The target is the DUF1579 domain-containing protein from an unclassified *Phenylobacterium*, and the binder is an antibody Fv made of a VH and a VL chain.

Target sequence: MRKIHAFSGAAVAAVFLLTASAASAQAAPAASCQADPNFRLQDFSVGTWDVYNKDKRTAEAKLEWALNGCTIVETWTPADPASKGHGMGHFTYSKLLKSWHYFWVSDTGSTTYFKGELIKPGEMRYVTTARTASGGERLRHWTLFAQPDGGVRELSLATEDGGKTWVTEYDLYWRKKK

Starting binder: VH: QVQLQESGPGLVKPSETLSLTCTVSGGSISSGYDYWGWIRQPPGKGLEWIGSIYYGEDTDYNPSLKSRVTISVDTSKNQFSLKMNSMTAADTAVYYCARGRYDEFLADFGVNLEEFDYWGQGTLVTVSS VL: QSALTQPPSVSGAPGQRVAISCTGSSADVLKYSYVHWYQQLPRTAPKLLIYGDDKRHSGVPDRFSGSQSGTSASLVITGLQPEDEADYFCQSRISGTGYLVFGTGTKVTVL

Predicted starting complex, target first:
Amino acid sequence: MRKIHAFSGAAVAAVFLLTASAASAQAAPAASCQADPNFRLQDFSVGTWDVYNKDKRTAEAKLEWALNGCTIVETWTPADPASKGHGMGHFTYSKLLKSWHYFWVSDTGSTTYFKGELIKPGEMRYVTTARTASGGERLRHWTLFAQPDGGVRELSLATEDGGKTWVTEYDLYWRKKK
Amino acid sequence: QVQLQESGPGLVKPSETLSLTCTVSGGSISSGYDYWGWIRQPPGKGLEWIGSIYYGEDTDYNPSLKSRVTISVDTSKNQFSLKMNSMTAADTAVYYCARGRYDEFLADFGVNLEEFDYWGQGTLVTVSS
Amino acid sequence: QSALTQPPSVSGAPGQRVAISCTGSSADVLKYSYVHWYQQLPRTAPKLLIYGDDKRHSGVPDRFSGSQSGTSASLVITGLQPEDEADYFCQSRISGTGYLVFGTGTKVTVL
Repeated sequence: MRKIHAFSGAAVAAVFLLTASAASAQAAPAASCQADPNFRLQDFSVGTWDVYNKDKRTAEAKLEWALNGCTIVETWTPADPASKGHGMGHFTYSKLLKSWHYFWVSDTGSTTYFKGELIKPGEMRYVTTARTASGGERLRHWTLFAQPDGGVRELSLATEDGGKTWVTEYDLYWRKKK
Repeated sequence: QVQLQESGPGLVKPSETLSLTCTVSGGSISSGYDYWGWIRQPPGKGLEWIGSIYYGEDTDYNPSLKSRVTISVDTSKNQFSLKMNSMTAADTAVYYCARGRYDEFLADFGVNLEEFDYWGQGTLVTVSS
Repeated sequence: QSALTQPPSVSGAPGQRVAISCTGSSADVLKYSYVHWYQQLPRTAPKLLIYGDDKRHSGVPDRFSGSQSGTSASLVITGLQPEDEADYFCQSRISGTGYLVFGTGTKVTVL
């Protein structure tokens, strides 16, 4: 079956033409993503941040709302000039899928997709998998935690044995850039 | 589990070219999730990194050796190799191949760590006439 | 002139604590880098002990610990055992470059 939108659009247009003499109900303003609680779950991550691994600043992270609060756009700038690429990411809630999504792209062309969920207020967990050299699976739990001092903790945990053992890949702290 | 084994001549004449091969088993050299290194140790001395090769065949070399070193991959044999030109007595050492984990996501955040978690047994190369 | 310098030797009695330093030749060497530690028993290949400054490799006892602060890193062995007698090497990437470097090495002697 062709996905031709013509009948949906034509049917809507024909209905509106037939009712044009009745004042068409003004379309209610689309509900703002800012008003939907599902889009507010990661507001704590928005800002410009100095990123630390313990006492070492490793990057600047800039997270900004875009599209009327429907997506967070991330820009990541490594502190080490020899580090691989500057990168960008998008965090968004999908109304259709009822889940959060994170897509990351770097200037080396690397990409990573995560599916995310709220664990509890202030804790957003993103999950992805990768293949290992042996052909197995590496499952990553990438979690952002709101911190009491207004910072953000970024924790990456991974398992290659189906969750029997987990290793910390990194544990970063975001401090608000002054 | 990944295992590595060095192979090649144990004796090389001065000015000649050393060729060593590392055979990888228990994993794929072309998977895109590891990097592969050569490290040497002169008898009774410390470790010296020679160079590493990544998936996609990007390489990094020790600057003091770069002019005479080539590291390459043969994916059909699941091997990587070291070629070192113009050998001298100072190049007499045990040569190790080693594996490190490479993760593009971690590298992008400056947390790819460049450690070597698996090593071959090493092969002694003597440069002597 | 290694970019990472270690003391040539340290010693301790069984059960004691020893610490091994790994110092960059300048303030920039370790600025953005992580330090890894290797144990090398006589006539064997090096074995990874600690990676990412402070993470123990699989199977490494918890009496081994690592840390990094500023321009220097440290490996600490508590509860020293006779089998800990070995050579120990730190290793890192020189910050601002793609180049790896091993420290000068430390012989640990158990008295």

Every structure and every effect described here is computed, the effects by comparing the interface scores a structure prediction model gives to each variant, and nothing has been measured, so whether any of these designs really binds is unknown. Residues are numbered sequentially along each chain.

The first round takes the starting binder as the reference and tries VH S31→N + VL L30→A. Introduced into the binder, the pair gives a predicted affinity that is severely compromised. In the reference, S31 in CDR-H1 lightly touches the target's T132 and A133, while L30 in CDR-L1 uses its backbone to hydrogen-bond the target's K56. With both edits, the model no longer settles on a placement for the binder. Contacts this modest don't explain so large a loss, and the edits can't be separated. The reference stays as it was.

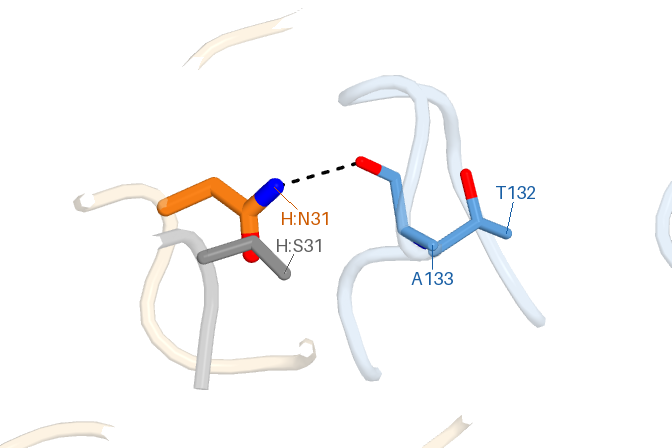
VH S31→N beside the target's T132 and A133, with the old side chain in gray, the new one in orange and the target in blue. Here and below, any dashes link polar atoms that lie close in one sampled model; some don't hold up in repeat predictions, and the text doesn't count them.

The next round pairs VH F109→Q with VL Y34→F. What this variant does to predicted binding, relative to the reference, is essentially nothing. F109, in CDR-H3, packs on the target's W76 and W104; Q109 keeps W76 and exchanges W104 for Y170. In CDR-L1, Y34 both hydrogen-bonds and packs on the target's N53, and F34, lacking the hydroxyl, only packs. The new contact with Y170 may offset what is lost. Neither edit is kept.

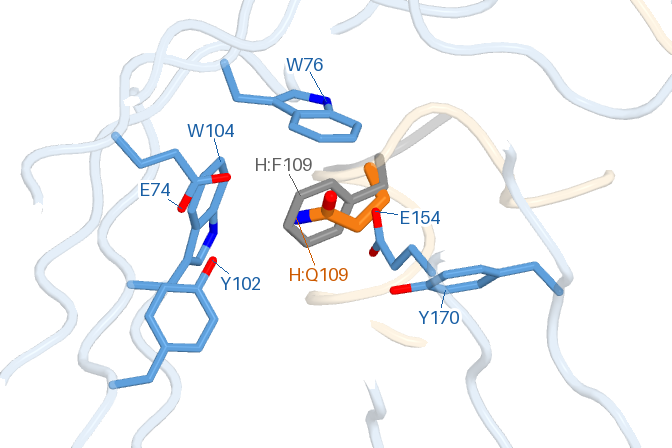
VH F109→Q among the target's E74, W76, Y102, W104, E154 and Y170.

Position 109 is tried again in VH Y33→R + VH F109→Y. Given these edits, the model would expect binding that is unaltered. Y33 in CDR-H1 packs on the target's R131 and T132, whereas R33 finds no lasting partner, perhaps because its positive charge is poorly suited to a neighbor like R131. Y109 holds on to W76, gives up W104, and gains hydrogen bonds to the target's E74 and Y102. The reference is unchanged.

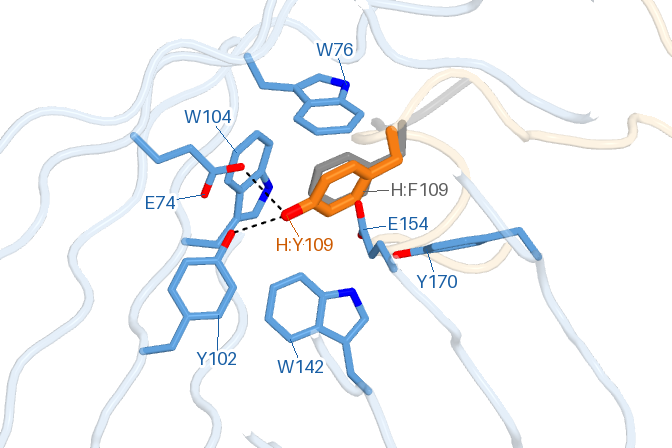
VH F109→Y among the target's E74, W76, Y102, W104, W142, E154 and Y170.

The following round moves to the rim with VH D60→Y + VL G98→R. Introduced into the binder, these edits give a predicted affinity that is improved. Neither original residue, D60 in CDR-H2 or G98 in CDR-L3, has a steady contact with the target. Y60 now grazes the target's K84, and R98 grazes A82 and S83. Nearby, VL D53 gains a salt bridge with the target's K56, while the backbone hydrogen bond from VL L30 to that same lysine is lost. The added reach of the longer side chains may help, but such light contacts explain the gain only in part. Both edits are carried forward, and this variant becomes the reference.

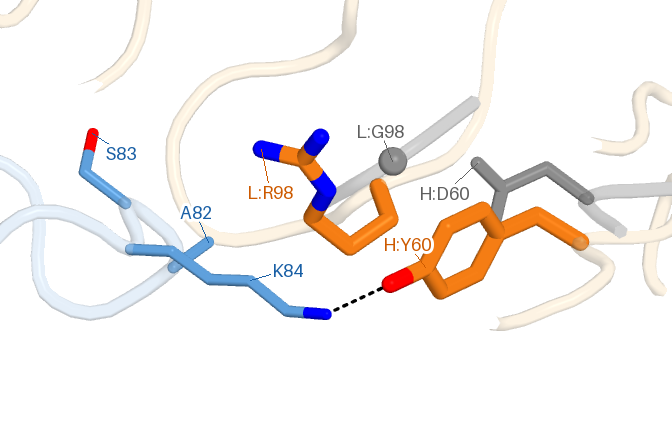
VL G98→R and VH D60→Y near the target's A82, S83 and K84.

VH F109→Y returns in this new setting, joined by VL Y34→L. What the variant does to predicted binding, relative to the reference, is essentially nothing. Y109 packs on the target's W76, W142, E154 and Y170 and hydrogen-bonds Y102, but no longer packs on W104. L34 only skims N53, having no polar group with which to replace tyrosine's hydrogen bond. The salt bridge from VL D53 to K56 disappears, while VL L30 regains its backbone bond to K56 and VL K55 packs on T168. Gains and losses plausibly cancel, and the reference stands.

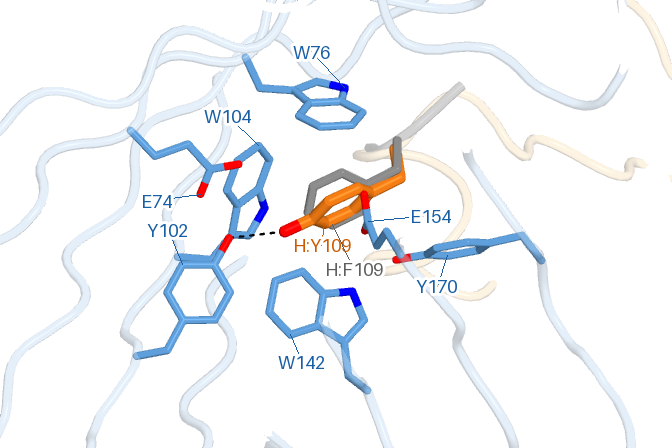
VH F109→Y in the new reference, among the target's E74, W76, Y102, W104, W142, E154 and Y170.

Now come VH L106→K + VL K31→Q + VL R93→N. Given this trio, the model would expect binding that is greatly diminished. L106 in CDR-H3 packs on the target's E169 and Y170, K31 in CDR-L1 lightly touches K56, and R93 in CDR-L3 forms a salt bridge with D80. The variant yields no placement the model trusts, so there are no new contacts to compare. Asparagine is uncharged and can't replace the salt bridge to D80, which may contribute, but no single edit can be blamed. None is kept.

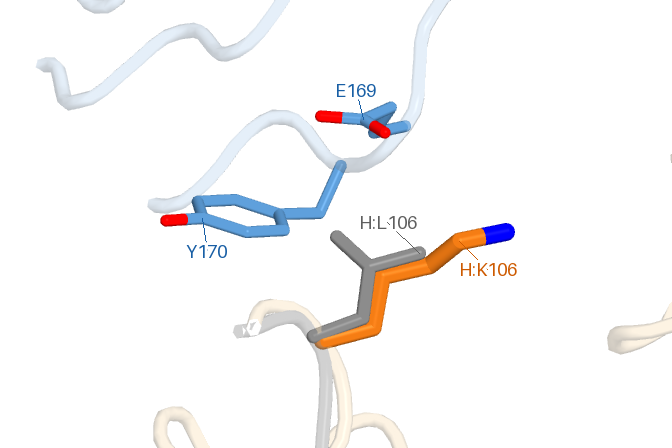
VH L106→K beside the target's E169 and Y170.

The next edits, VH F105→R + VH A107→L, both lie in CDR-H3. Introduced into the binder, they give a predicted affinity that is conserved. F105 packs on a broad patch of the target: T112, F114, R140, W142 and Y170. R105 loses that packing and sits close to R140, a like charge. A107 only brushes K84, and L107 does little more, touching K84 and G85. Why losing so much packing costs nothing isn't clear from the contacts. The reference remains in place.

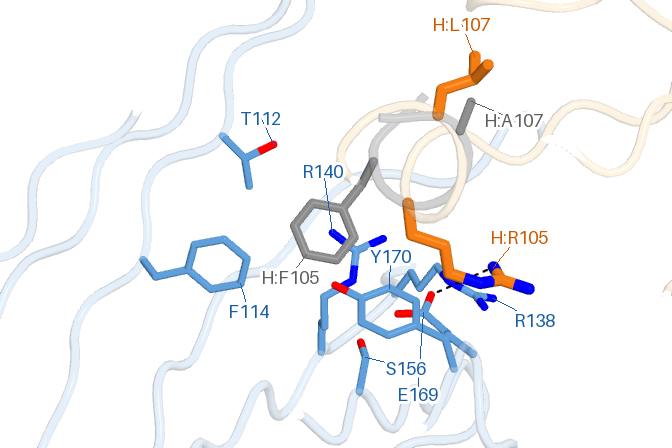
VH F105→R and VH A107→L, with the target's T112, F114, R138, R140, S156, E169 and Y170.

VH F105→R is tried again, this time with VH F109→M. What the variant does to predicted binding, relative to the reference, is improve it. Here R105 packs on the target's F114 and R140 and hydrogen-bonds Y170. M109 keeps the old contacts with W76 and W104 and adds Y170; methionine's long, nonpolar side chain is well suited to lying among aromatic rings. VH D108 stops packing on G85. Since F105→R made no difference beside A107→L, the gain may depend on M109 or on the pairing. Both edits are carried forward into a new reference.

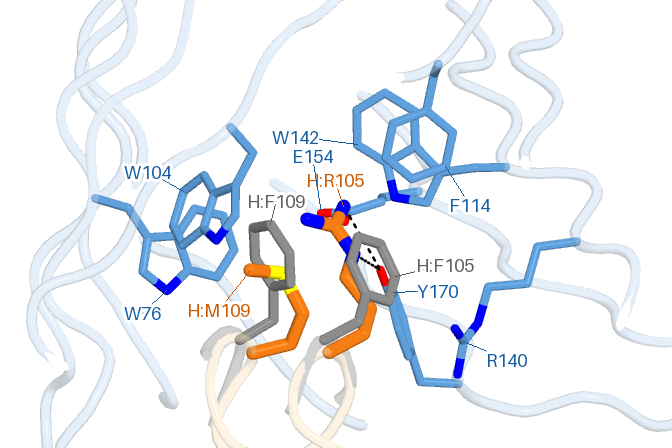
VH F105→R and VH F109→M among the target's W76, W104, F114, R140, W142, E154 and Y170.

Position 105 then changes charge, in VH R105→E + VL Y34→F. Given these edits, the model would expect binding that is greatly diminished. E105 makes a salt bridge with the target's R140 and still packs on F114, but loses the hydrogen bond to Y170. F34 packs on N53 without tyrosine's hydrogen bond. VH Y33 also lets go of R131, T132 and A133. On charge alone, glutamate should suit R140, so the local contacts don't account for the drop. The reference keeps R105 and Y34.

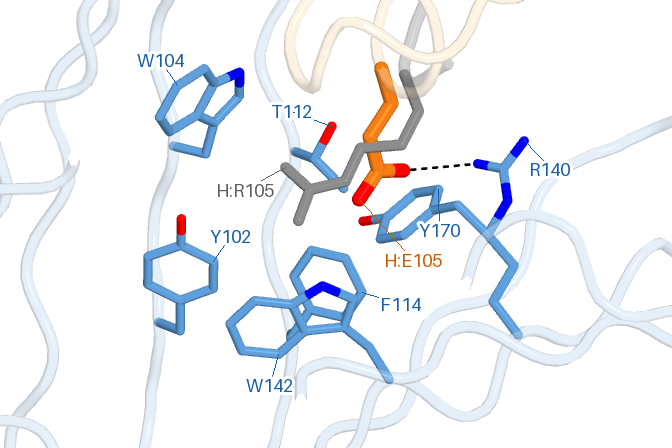
VH R105→E among the target's Y102, W104, T112, F114, R140, W142 and Y170.

Further along CDR-H3, the next round combines VH A107→L + VH V111→I + VH E115→G. Introduced into the binder, these edits give a predicted affinity that is improved. L107 packs on the target's K84 and T108, where A107 only brushed S83 and K84. I111 packs on N53 and T58, where V111 packed on Y170. Neither E115 nor G115 touches the target steadily. The whole binder shifts: R105 now packs on E169 and Y170 near R140, and VH Y33 loses R131, T132 and A133, the same loss seen in the previous round. The larger nonpolar side chains at 107 and 111 may fill space better, though the edits aren't separated. All are carried forward, and the reference is updated.

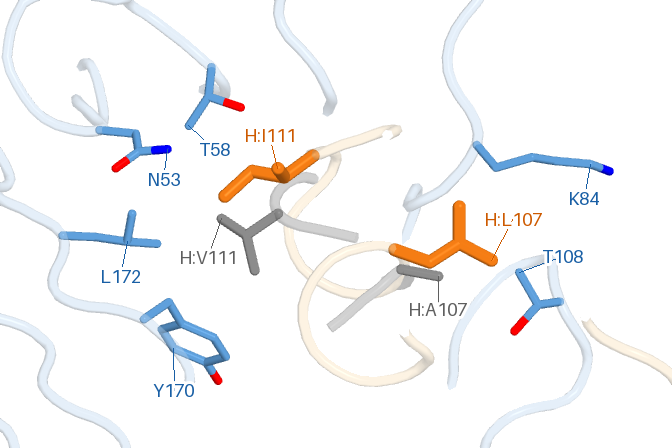
VH V111→I and VH A107→L, with the target's N53, T58, K84, T108, Y170 and L172.

The next variant is VH G110→Q + VL D54→F + VL G96→Q. What it does to predicted binding, relative to the reference, is reduce it greatly. G110 in CDR-H3 lies lightly against the target's T58, W76, P78, S83, K84 and G85; Q110 packs on W76 alone. In CDR-L2, D54 has a salt bridge with K54, which F54 replaces with packing. Q96 in CDR-L3 keeps glycine's backbone hydrogen bond to D80. The binder shifts, and L107 loses K84 while R105 loses Y170. Glutamine may simply be too large for the tight space around 110, though losing the D54 charge could also matter. The reference is retained.

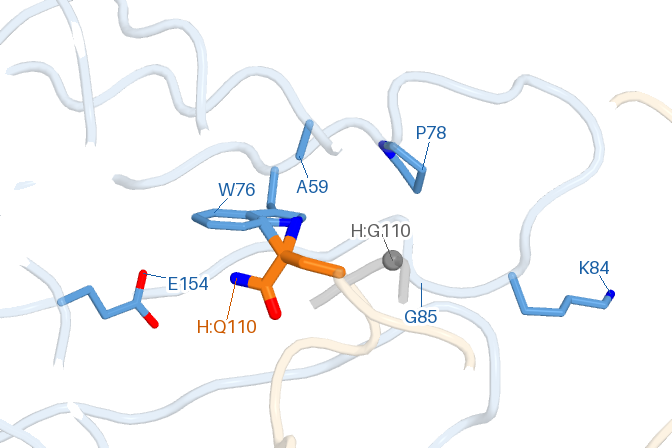
VH G110→Q among the target's A59, W76, P78, K84, G85 and E154.

Next come VH E57→W + VH R105→T + VL T97→A. Given these edits, the model would expect binding that is diminished. E57 in CDR-H2 forms a salt bridge with the target's K84, and W57 has no steady contact. T105 keeps E169 and Y170 but not R140. A97 in CDR-L3 touches A82 as lightly as T97 did. VH D108 gains a hydrogen bond to T108, and I111 loses T58. Losing the opposite charge facing K84 is a likely contributor, but not an isolated one. The edits are dropped.

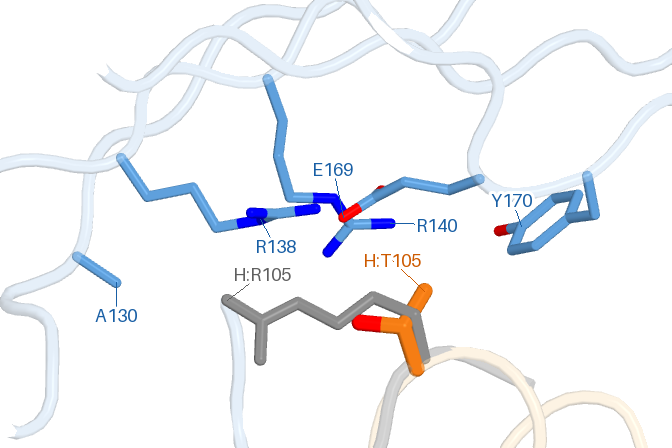
VH R105→T among the target's A130, R138, R140, E169 and Y170.

A smaller side chain is tried at 110 in VH G110→T + VL T97→S. Introduced into the binder, the pair gives a predicted affinity that is severely compromised. T110 packs on the target's W76 and L172, while S97 touches A82 much as before. The binder shifts again: R105 loses E169, L107 loses K84, I111 packs on Y170, and VH D103 comes close to E169, a like charge. With position 97 little changed, the likelier cause is added bulk at 110. Glycine stays in the reference.

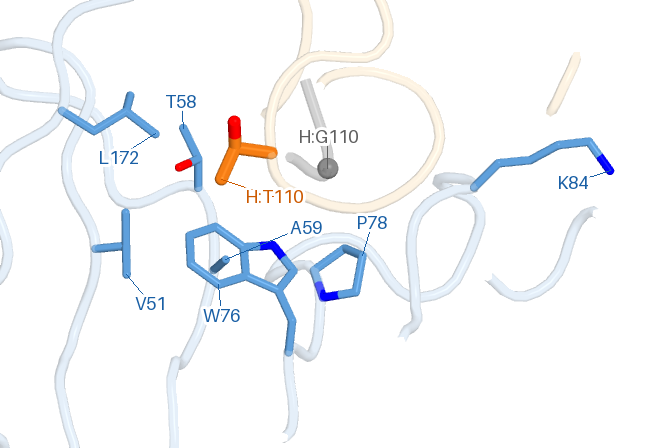
VH G110→T among the target's V51, T58, A59, W76, P78, K84 and L172.

The light chain is edited alone in VL Y32→I + VL D54→E. What the variant does to predicted binding, relative to the reference, is reduce it greatly. Y32 in CDR-L1 hydrogen-bonds the target's R57 and packs on A79 and D80; I32 keeps the packing, but its side chain has no polar group to reach R57. E54 preserves the salt bridge with K54. The lost hydrogen bond is the clearest change, though it may not explain the whole fall. The reference keeps Y32 and D54.

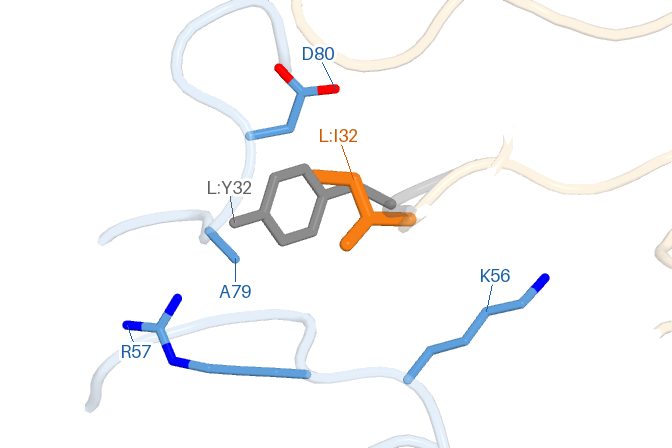
VL Y32→I beside the target's K56, R57, A79 and D80.

The following round tests VH Y33→N + VH L107→F + VL R93→S. Given these edits, the model would expect binding that is greatly diminished. Y33 lightly touches the target's T108 and S110, and N33 holds nothing steadily. F107 keeps K84 but loses T108. R93 has a salt bridge with D80 and a hydrogen bond to S83, both gone with S93. The binder shifts, and E57 loses its salt bridge with K84. Serine's missing positive charge opposite D80 is a plausible factor among several. No edit is adopted.

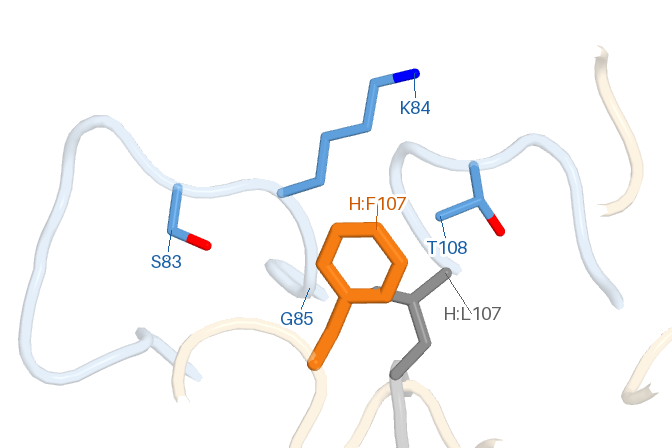
VH L107→F beside the target's S83, K84, G85 and T108.

Another round joins VH E57→Q + VH D108→F + VL Y34→F. Introduced into the binder, these edits give a predicted affinity that is severely compromised. D108 in CDR-H3 hydrogen-bonds the target's W104, S106 and S110; F108 only packs on W104. Q57 loses the salt bridge with K84, and F34 barely meets N53. R105 loses Y170, M109 loses W104, and I111 loses N53. Phenylalanine can't satisfy the polar partners that aspartate held, which probably matters, but the edits remain entangled. The reference is unchanged.

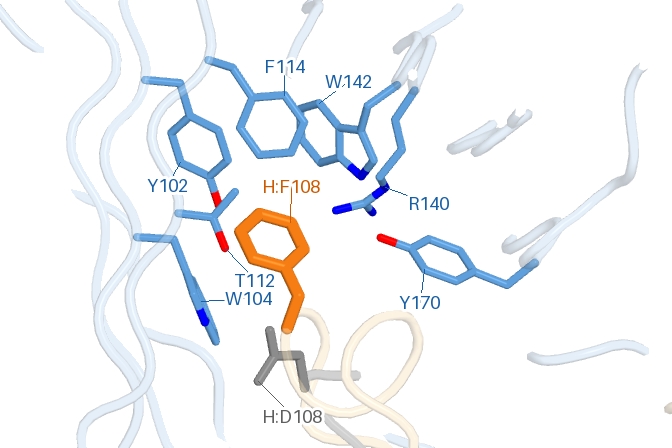
VH D108→F among the target's Y102, W104, T112, F114, R140, W142 and Y170.

The best design overall is therefore the one carrying VH D60→Y, F105→R, A107→L, F109→M, V111→I and E115→G, with VL G98→R. Its predicted binding is far better than that of the starting binder.

Best design: VH: QVQLQESGPGLVKPSETLSLTCTVSGGSISSGYDYWGWIRQPPGKGLEWIGSIYYGEDTYYNPSLKSRVTISVDTSKNQFSLKMNSMTAADTAVYYCARGRYDERLLDMGINLEGFDYWGQGTLVTVSS VL: QSALTQPPSVSGAPGQRVAISCTGSSADVLKYSYVHWYQQLPRTAPKLLIYGDDKRHSGVPDRFSGSQSGTSASLVITGLQPEDEADYFCQSRISGTRYLVFGTGTKVTVL

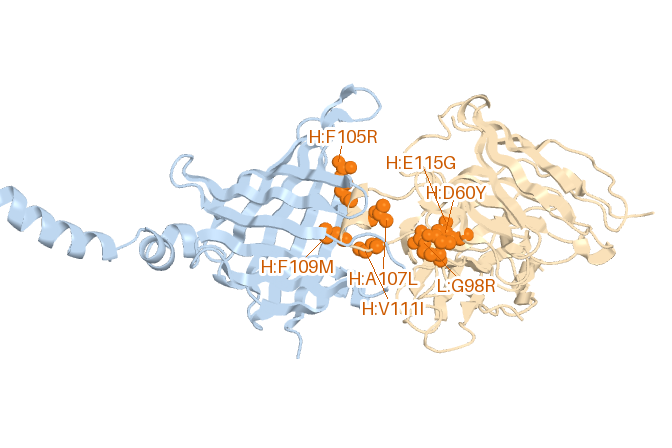
The whole final complex, with the target in pale blue, the binder in pale orange and the side chains that differ from the start as orange spheres.

What the predictions favor is a CDR-H3 that presses nonpolar side chains into the target's surface and light-chain loops that match its charges. M109 suits the aromatic W76, W104 and Y170, though glutamine and tyrosine were tolerated there before the other changes. L106, L107 and I111 supply further nonpolar packing. Position 110 is best left as glycine, since both larger residues tried there came with large predicted losses. D108 should stay able to hydrogen-bond W104, S106 and S110. At 105, arginine is favored within the improved combinations, while glutamate and threonine each appeared in weaker variants. Around the rim, the target's charged loops call for opposite charges: E57 for K84, D53 for K56, D54 for K54 and R93 for D80. Y32 adds a hydrogen bond to R57, while Y34 seems more forgiving. What to avoid is bulk at 110, a nonpolar residue at 108, and the loss of charge at 57 or 93. Most of these edits were tested in company, so each lesson is a well-grounded suspicion rather than an isolated effect.